# Reworking a nanobody paratope against an ABM domain protein

The target was an ABM domain-containing protein from a Marinimicrobia bacterium, possibly shown here as a single domain. ABM domains are small folds in which helices pack against a β-sheet.

Target sequence: MALANTPKPPYYAVIFTSQHTGKEKEEYGRTSAKMVDLANKQPGFLGVDSVRDESGKGITSVYWKDKESIDAWRNHPKHKKVKKRGRAIWYENYFLRIAKVEKDYGKI

The binder was a nanobody, a single antibody domain that reaches its target mainly through three loops, CDR1 to CDR3.

Starting nanobody: QVQLVESGGGLVQAEGSLRLSCLVSGDITNMYLIGWYRQAPGKQREFVARIDFFGLTDYADSVRGRFTISKDNSKKTLYLQMGSLQPEDTAVYYCRLYSGDEYWGQGTQVTVSS

Predicted complex (target, then binder):
């Protein structure tokens, strides 16, 4: 997965940290792929960065144009169903942070 | 248009090692769910190892601890490091990609002699 190439700030980052339970890994992989495809088609989607180590600890940062886009994605019916399953089966622990990106720099 | 080409197979003695590679080419943005399967003569194709979009790995019990799956997204390449090989690991090894559709490679032969 290539590094996200976001437009000039400001924009928003939704940072999801989690510990995977190890349960239903194939179904999780299929479902998460479908969700990335769906998110990529949502208004205001700017990109995603994600890593997960062999122990199942992971960080996913999704970038959005504005808070309205974040709220629309959070309330998307398909996403809500998937989040419920994630809380019930796939994630032992997780935490979500929403941040405004006011400056960025680097080499993409 | 998507193609998967396996390489790195061959003949190796028991307890030996091999590293398989799978090059993904064509019109594809991400390797969403990619893995290795194998098929010995007269047997069903069986799961070996898989890595998902977020990097979560999974292994068949028969290879856990001996095989390591990894990927390099920039090179669009999947790897399987196989150690402590046994005659029972003899099979054609296939790369499988799920990216909305399912794709399979042509396979690479691994033969482990005693």
């Amino acid at each position: 997965m290539a590094l996200a190439n976001t437009p000039k700030p400001p924009y928003y980052a939704v940072i999801f940290t989690s510990q995977h339970t190890g349960k239903e890994k194939e179904e999780y992989g299929r479902t998460s792929a479908k969700m990335v495809d769906l998110a990529n088609k949502q208004p205001g989607f700017l990109g995603v960065d994600s890593v997960r180590d062999e122990s199942g600890k992971g960080i996913t940062s999704v970038y959005w144009k504005d808070k309205e886009s974040i709220d629309a994605w959070r309330n998307h019916p398909k996403h809500k169903k998937v989040k419920k399953r994630g809380r019930a089966i796939w994630y032992e622990n997780y935490f979500l942070r929403i941040a405004k990106v006011e400056k960025d720099y680097g080499k993409i | 248009q998507v193609q998967l080409v396996e390489s790195g197979g061959g003949l190796v003695q028991a307890e030996g090692s091999l590293r398989l590679s799978c090059l993904v080419s064509g019109d594809i943005t991400n390797m969403y769910l990619i893995g290795w399967y194998r098929q010995a003569p007269g047997k069903q194709r069986e799961f070996v190892a898989r890595i998902d979009f977020f990097g979560l790995t999974d292994y068949a019990d028969s290879v856990r601890g001996r095989f390591t799956i990894s990927k390099d997204n920039s090179k669009k390449t999947l790897y399987l490091q196989m150690g402590s090989l046994q005659p029972e690991d003899t099979a054609v090894y296939y790369c499988r990609l799920y990216s909305g559709d399912e794709y399979w490679g042509q396979g690479t032969q691994v033969t482990v002699s005693s």

Both chains are numbered sequentially as shown, not by an antibody scheme. Structures and outcomes alike are computed predictions, and no experiment has tested them.

The site centred on a target helix running from Lys25 to Asp37. It was rich in charge (Lys25, Glu26, Arg30, Lys34, Asp37) but had a greasy patch at Ala33 and Val36, with Met1 nearby. Beside it lay a strand, Ser50 to Asp53, more polar in character. In the starting pose, binder Arg50 formed a salt bridge with target Glu26, and binder Asp58 formed one with target Lys25. Binder Phe53 and Phe54, in CDR2, covered the greasy patch and the strand's edge.

Each variant below was compared with the parent, meaning the best design at that point.

## Met31Phe with Leu56Trp

The variant carrying Met31Phe in CDR1 and Leu56Trp in CDR2 was built from the starting design. Toward the target, it was predicted to be neither stronger nor weaker. Residue 31 had no steady contact before or after. Leu56 had lain against target His20, Lys25, Tyr28 and Arg52; Trp56 kept these, added Gly56, and its side chain hydrogen-bonded to the backbone of Asp53. Meanwhile, the backbone hydrogen bond from binder Thr57 to Lys25 disappeared, which may have offset the gain. The parent was unchanged.

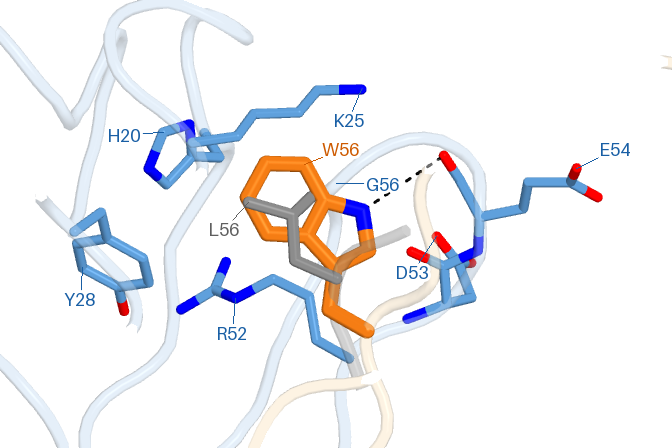
Leu56Trp near target residues His20, Lys25, Tyr28, Arg52 and Asp53, with the old side chain gray, the new one orange and the target's residues blue. In every panel, a dashed line is a polar contact in that particular model; the text counts only contacts that most of the models share.

## Met31Phe with Phe54Gln

This variant paired Met31Phe with Phe54Gln in CDR2. Its predicted affinity exceeded that of the parent. Phe54 had packed on target Ser32, Val36 and Ser50. Gln54 instead hydrogen-bonded to Tyr28, Ser50, Arg52 and Thr60, while the backbone pairing with Arg52 persisted. Phe31 now settled on Met1, Ala33, Val36 and Val48. A polar side chain probably suited the polar strand better than a ring, though the two changes were not separated. Both were carried forward.

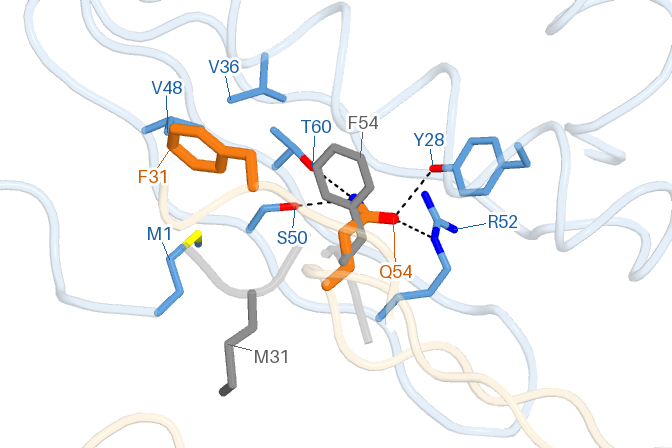
Phe54Gln and Met31Phe among target residues Met1, Tyr28, Val36, Val48, Ser50, Arg52 and Thr60.

## Thr29Val with Gln54Ile

Here Thr29Val in CDR1 was joined to Gln54Ile. Following these changes, the binder was predicted to bind the target far more weakly. Thr29 had made only light contact with target Asp37, whereas Gln54 held the hydrogen bonds to the strand. The variant was not placed reliably, so its new contacts cannot be read. Isoleucine cannot make side-chain hydrogen bonds, a likely part of the loss. The parent stood.

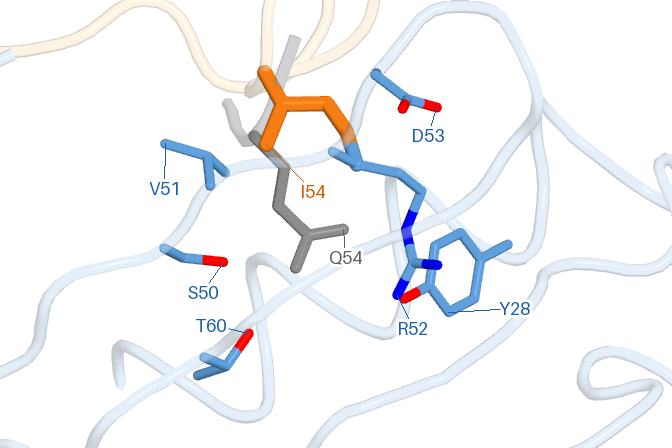
Gln54Ile beside target residues Tyr28, Ser50, Val51, Arg52 and Thr60.

## Phe53Leu with Tyr98His

Phe53Leu in CDR2 was combined with Tyr98His in CDR3. The pair was predicted to render the binder much less potent. In the parent, Phe53 covered target Met1, Ser32, Ala33 and Val36, while Tyr98 packed on Arg30 and Lys34 and hydrogen-bonded to Lys34. No trustworthy pose emerged for the variant. Leucine's smaller, non-aromatic side chain may have covered the patch less well, but histidine's share is unknown. Neither change was kept.

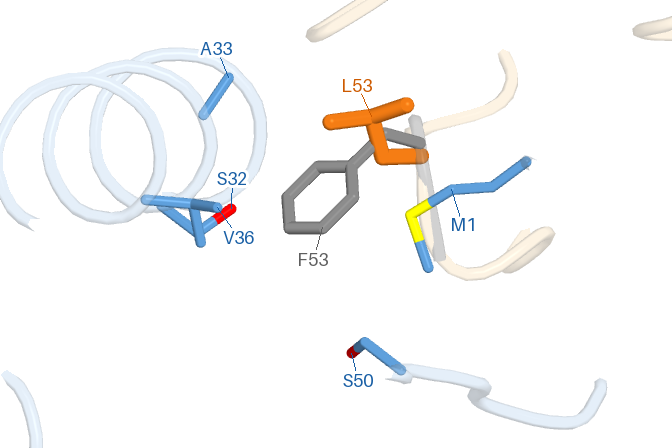
Phe53Leu, with the variant laid onto the parent's pose, near target residues Met1, Ser32, Ala33, Val36 and Ser50.

## Phe53Tyr with Leu56Trp

Phe53Tyr was introduced together with Leu56Trp, both in CDR2. My guess, from the prediction, is that this pair strengthened binding. Tyr53 stayed on Ser32, Ala33 and Val36 but gave up Met1. Trp56 kept leucine's contacts, reached Gly56 and hydrogen-bonded to the backbone of Asp53; the backbone bond from Thr57 to Lys25 was lost. The broad tryptophan, able to pack and hydrogen-bond, may have helped, although it brought no gain alongside Met31Phe in the starting design. Both changes joined the parent.

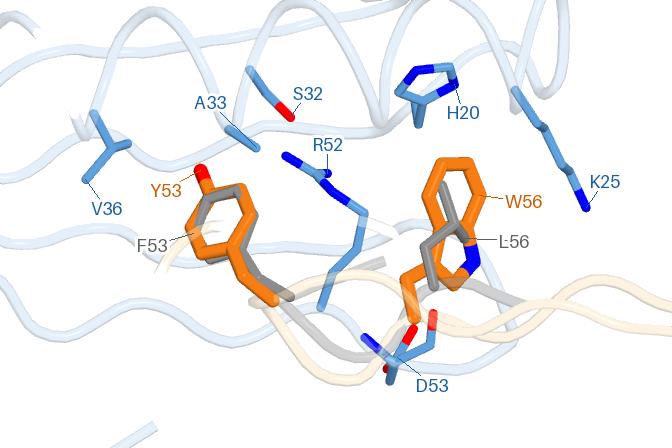
Leu56Trp and Phe53Tyr near target residues His20, Lys25, Ser32, Ala33, Val36, Arg52 and Asp53.

## Gly55Glu with Trp56Lys

The next variant placed Gly55Glu beside Trp56Lys in CDR2. For it, predicted affinity relative to the parent fell sharply. Gly55 had merely brushed target Arg52, while Trp56 spread over His20, Lys25, Tyr28, Arg52 and Gly56. The new pose was too uncertain to interpret. Lysine would bring positive charge towards Lys25 and Arg52, a plausible source of repulsion, but glutamate at 55 could also have contributed. The parent was retained.

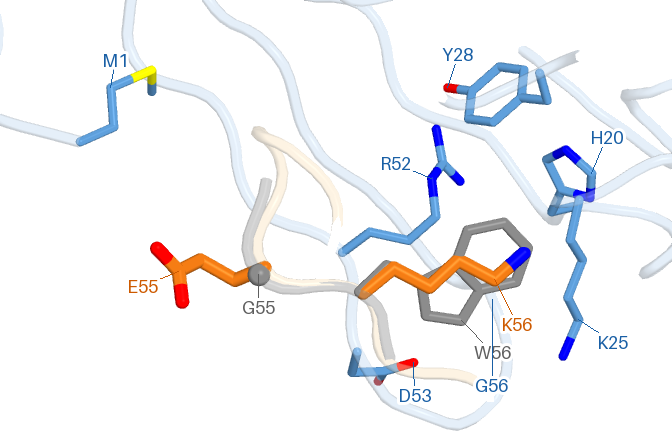
Trp56Lys and Gly55Glu, with the variant laid onto the parent's pose, near target residues His20, Lys25, Tyr28, Arg52 and Asp53.

## Phe31Leu with Tyr98Gln

Phe31Leu in CDR1 was paired with Tyr98Gln in CDR3. Toward the target, this variant was predicted to be much the weaker binder. Phe31 had touched Met1, Ala33, Val36, Asp37, Asn40 and Val48; Leu31 had no steady contact. Gln98 still packed on Arg30, as Tyr98 had. Thr57 regained its backbone hydrogen bond to Lys25, evidently without compensating. The loss of the ring's broad contact at 31 is the likelier cause, though not an isolated one. The parent did not change.

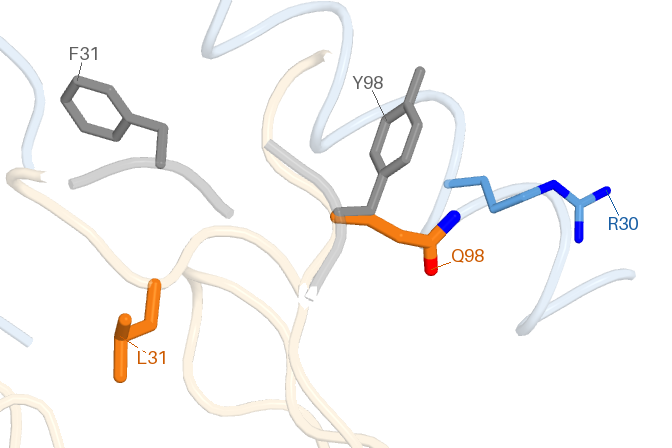
Phe31Leu and Tyr98Gln, with the old binder laid onto the new pose, near target residue Arg30.

## Gly55Glu with Tyr98Arg

Gly55Glu was tested with Tyr98Arg. The affinity predicted for this pair trailed that of the parent by a wide margin. Gly55 made little contact with Arg52, and Tyr98 packed on Arg30. The variant's placement was unreliable. Arginine at 98 would put positive charge near Arg30 and Lys34, which probably repelled it, but the effect of Glu55 cannot be separated. Both changes were dropped.

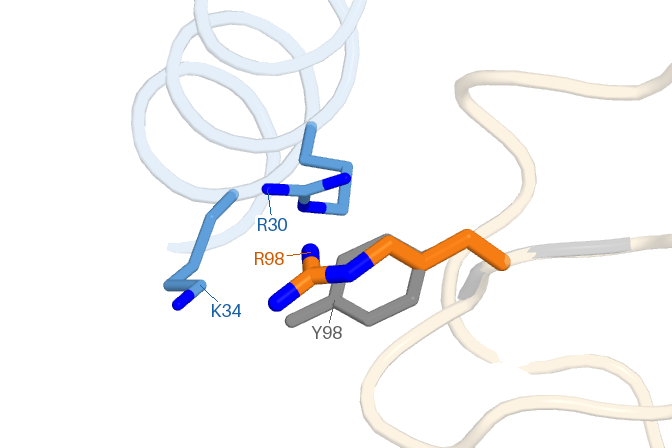
Tyr98Arg, with the variant laid onto the parent's pose, near target residues Arg30 and Lys34.

## Phe31Val with Trp56Glu

Phe31Val and Trp56Glu altered CDR1 and CDR2 together. Following them, the binder was predicted to bind much more weakly. Two broad aromatic contacts were replaced at once: Phe31 over Met1, Ala33 and Val36, and Trp56 over His20, Lys25, Tyr28 and Arg52. No dependable pose replaced them. Glutamate's charge might have suited Lys25 and Arg52, so the lost aromatic surface seems the better explanation. The parent stayed in place.

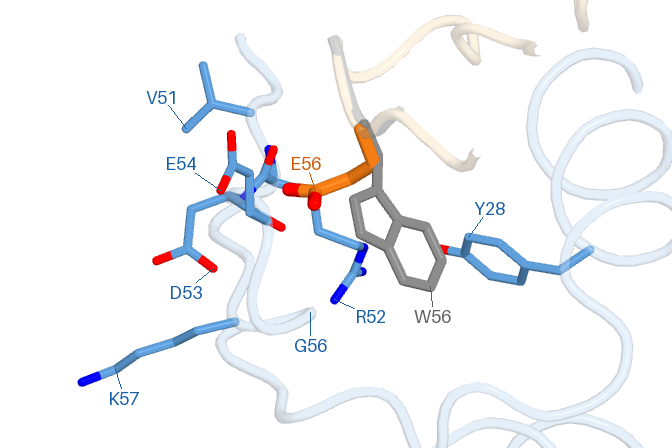
Trp56Glu, with the variant laid onto the parent's pose, near target residues Tyr28, Val51, Arg52, Asp53 and Glu54.

## Thr29Ser with Gln54Phe

Thr29Ser was combined with Gln54Phe, restoring the starting residue at 54. Together they were predicted to render the binder far less potent. The whole binder shifted: Phe54 now lay on target Thr31, Lys81, Val82, Arg85 and Trp90, Ser29 had no steady contact, and Phe31 left Met1, Ala33 and Val36. Losing glutamine's hydrogen bonds to the strand may have loosened the original pose. The parent remained.

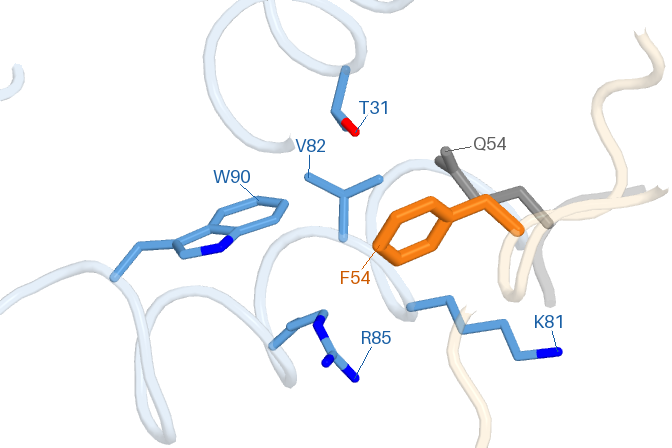
Gln54Phe, with the old binder laid onto the new pose, near target residues Thr31, Lys81, Val82, Arg85 and Trp90.

## Thr29Ser with Tyr53Phe

Thr29Ser now accompanied Tyr53Phe. My guess, from the prediction, is that the two strengthened binding. Ser29 formed a hydrogen bond to Asp37, where Thr29 had only packed. Phe53 rested on Ser32, Ala33 and Val36, just as Tyr53 had. Dropping a hydroxyl may suit this greasy patch, but the serine's new bond is an equally good candidate. Both changes entered the parent.

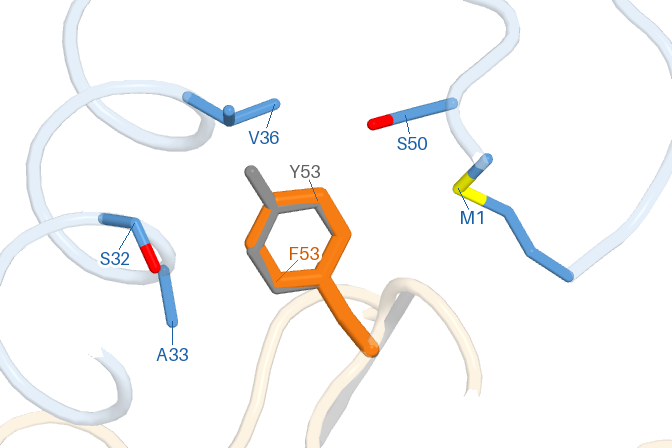
Tyr53Phe near target residues Met1, Ser32, Ala33, Val36 and Ser50.

## Phe53Ile with Tyr98Phe

This variant joined Phe53Ile to Tyr98Phe. Its predicted affinity relative to the parent fell, plainly but not drastically. Ile53 held Ser32, Ala33 and Val36 and even added Met1, while Phe98 stayed on Arg30. Trp56 lost its contact with Glu54. These contacts do not really explain the decline; isoleucine's lack of an aromatic ring is one possibility. Neither change was adopted.

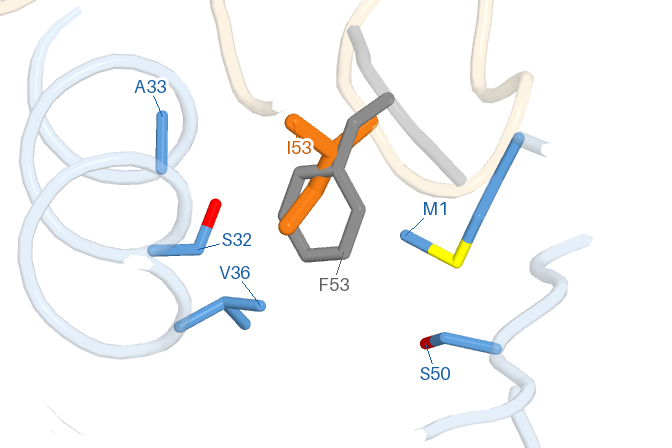
Phe53Ile near target residues Met1, Ser32, Ala33, Val36 and Ser50.

## Leu33Thr with Phe53His

Leu33Thr in CDR1 was paired with Phe53His in CDR2. Toward the target, the variant was predicted to be by far the weaker binder. Leu33 had packed on Gly29, and Phe53 on Ser32, Ala33 and Val36. The variant yielded no pose worth reading. Both replacements were more polar, a probable handicap against these greasy surfaces, though their shares are unknown. The parent was kept.

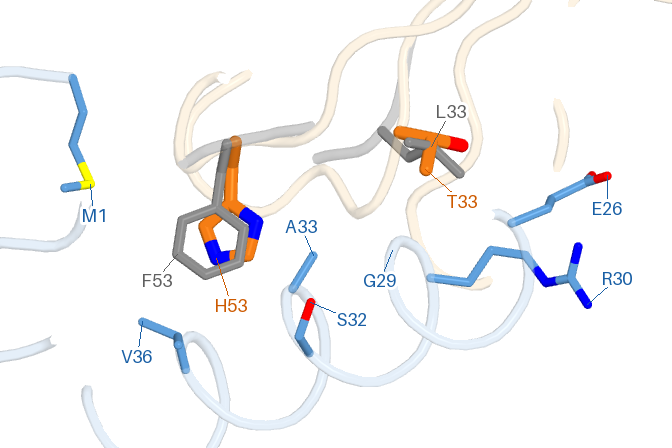
Phe53His and Leu33Thr, with the variant laid onto the parent's pose, near target residues Met1, Glu26, Gly29, Ser32, Ala33 and Val36.

## Gln54Phe with Trp56Leu

Gln54Phe and Trp56Leu returned both CDR2 positions to their starting residues. The predicted affinity trailed that of the parent by a large margin. Phe54 packed on Tyr28, Ser32, Val36, Ser50 and Thr60 and kept its backbone pairing with Arg52, but the side-chain hydrogen bonds were gone. Leu56 lost tryptophan's contacts with Glu54 and Gly56 and its bond to the backbone of Asp53. The lost polar contacts probably outweighed the added packing. The parent stood.

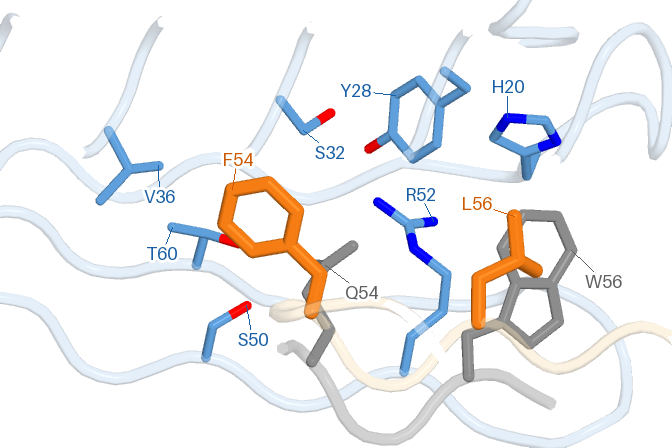
Gln54Phe and Trp56Leu near target residues His20, Tyr28, Ser32, Val36, Ser50, Arg52 and Thr60.

## Ser29Glu with Tyr98Glu

Two glutamates were introduced, Ser29Glu in CDR1 and Tyr98Glu in CDR3. Following these changes, the binder was predicted to bind more strongly. Ser29 had hydrogen-bonded to Asp37; Glu29 instead paired through its backbone with Met1, and its side chain bonded to the backbone of Ala2. Glu98 formed a salt bridge with Arg30, despite lying near the like-charged Glu26. Tyr32 gained contacts with Arg30, Ala33 and Lys34, while Phe31 lost Met1, Ala33 and Val36. Opposite charge at Arg30 is a reasonable explanation, but the changes were not separated. Both were carried forward.

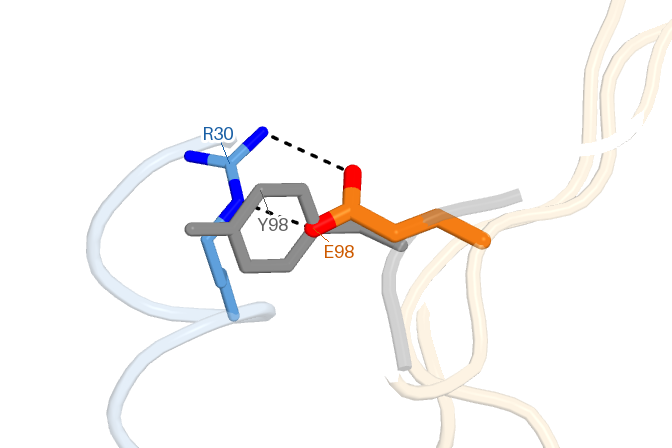
Tyr98Glu near target residue Arg30.

## Glu29Arg with Thr57Val

Glu29Arg was combined with Thr57Val in CDR2. The pair was predicted to render the binder less potent. Arg29 formed a salt bridge with Asp37 but lost the hydrogen bonds to Met1 and Ala2. Val57 grazed Lys25 much as Thr57 had, and binder Arg96 gained a salt bridge with Glu26. The lost bonds at the target's first residues may have mattered more than the new charge pairs. The parent was unchanged.

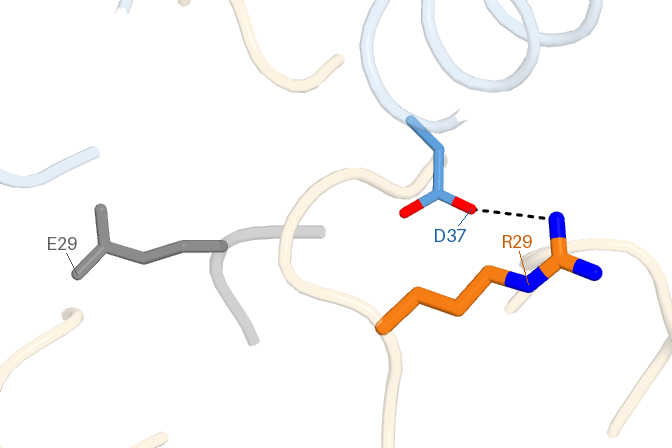
Glu29Arg, with the old binder laid onto the new pose, near target residue Asp37.

## The best design

The best design was therefore the Ser29Glu, Tyr98Glu variant. It differed from the starting nanobody by Thr29Glu, Met31Phe, Phe54Gln, Leu56Trp and Tyr98Glu, and its predicted gain over that start was large.

Best nanobody: QVQLVESGGGLVQAEGSLRLSCLVSGDIENFYLIGWYRQAPGKQREFVARIDFQGWTDYADSVRGRFTISKDNSKKTLYLQMGSLQPEDTAVYYCRLESGDEYWGQGTQVTVSS

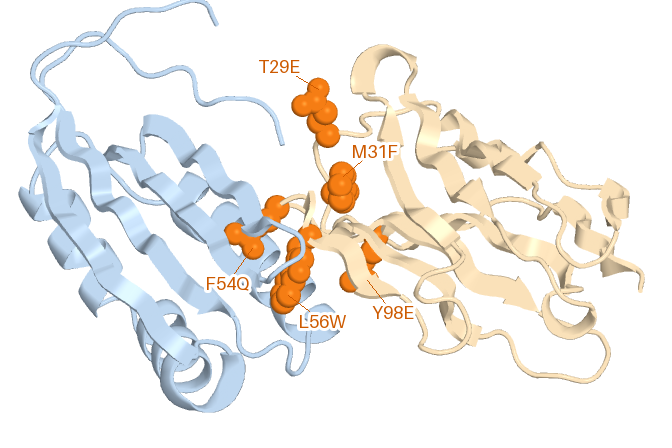
The whole complex, with the target pale blue, the binder pale orange and the side chains that differ from the start shown as orange spheres.

## What this target wants from a binder

The predictions favor a CDR2 that does most of the work. At 53, an aromatic side chain suits the patch around Ala33 and Val36: phenylalanine and tyrosine both appeared in improved designs, while leucine, isoleucine and histidine appeared only in weaker ones. At 54, glutamine is favored for its hydrogen bonds to the strand; isoleucine and a return to phenylalanine both accompanied large losses. At 56, tryptophan is the best supported choice, and lysine and glutamate are best avoided.

In CDR1, phenylalanine at 31 looks preferable to leucine or valine, although its contacts thinned in the best design. Glutamate at 29 is favored for reaching Met1 and Ala2; arginine there did less well even with a salt bridge to Asp37. Leucine at 33 is worth keeping. In CDR3, glutamate at 98 can pair with Arg30, whereas arginine risks repulsion. Glycine at 55 is best left alone, since glutamate there featured only in failing pairs.

Binder Arg50 and Asp58, facing Glu26 and Lys25, were never varied, so their importance is inferred from contacts alone. Because every variant carried two changes, these preferences are guides to test singly, not settled rules.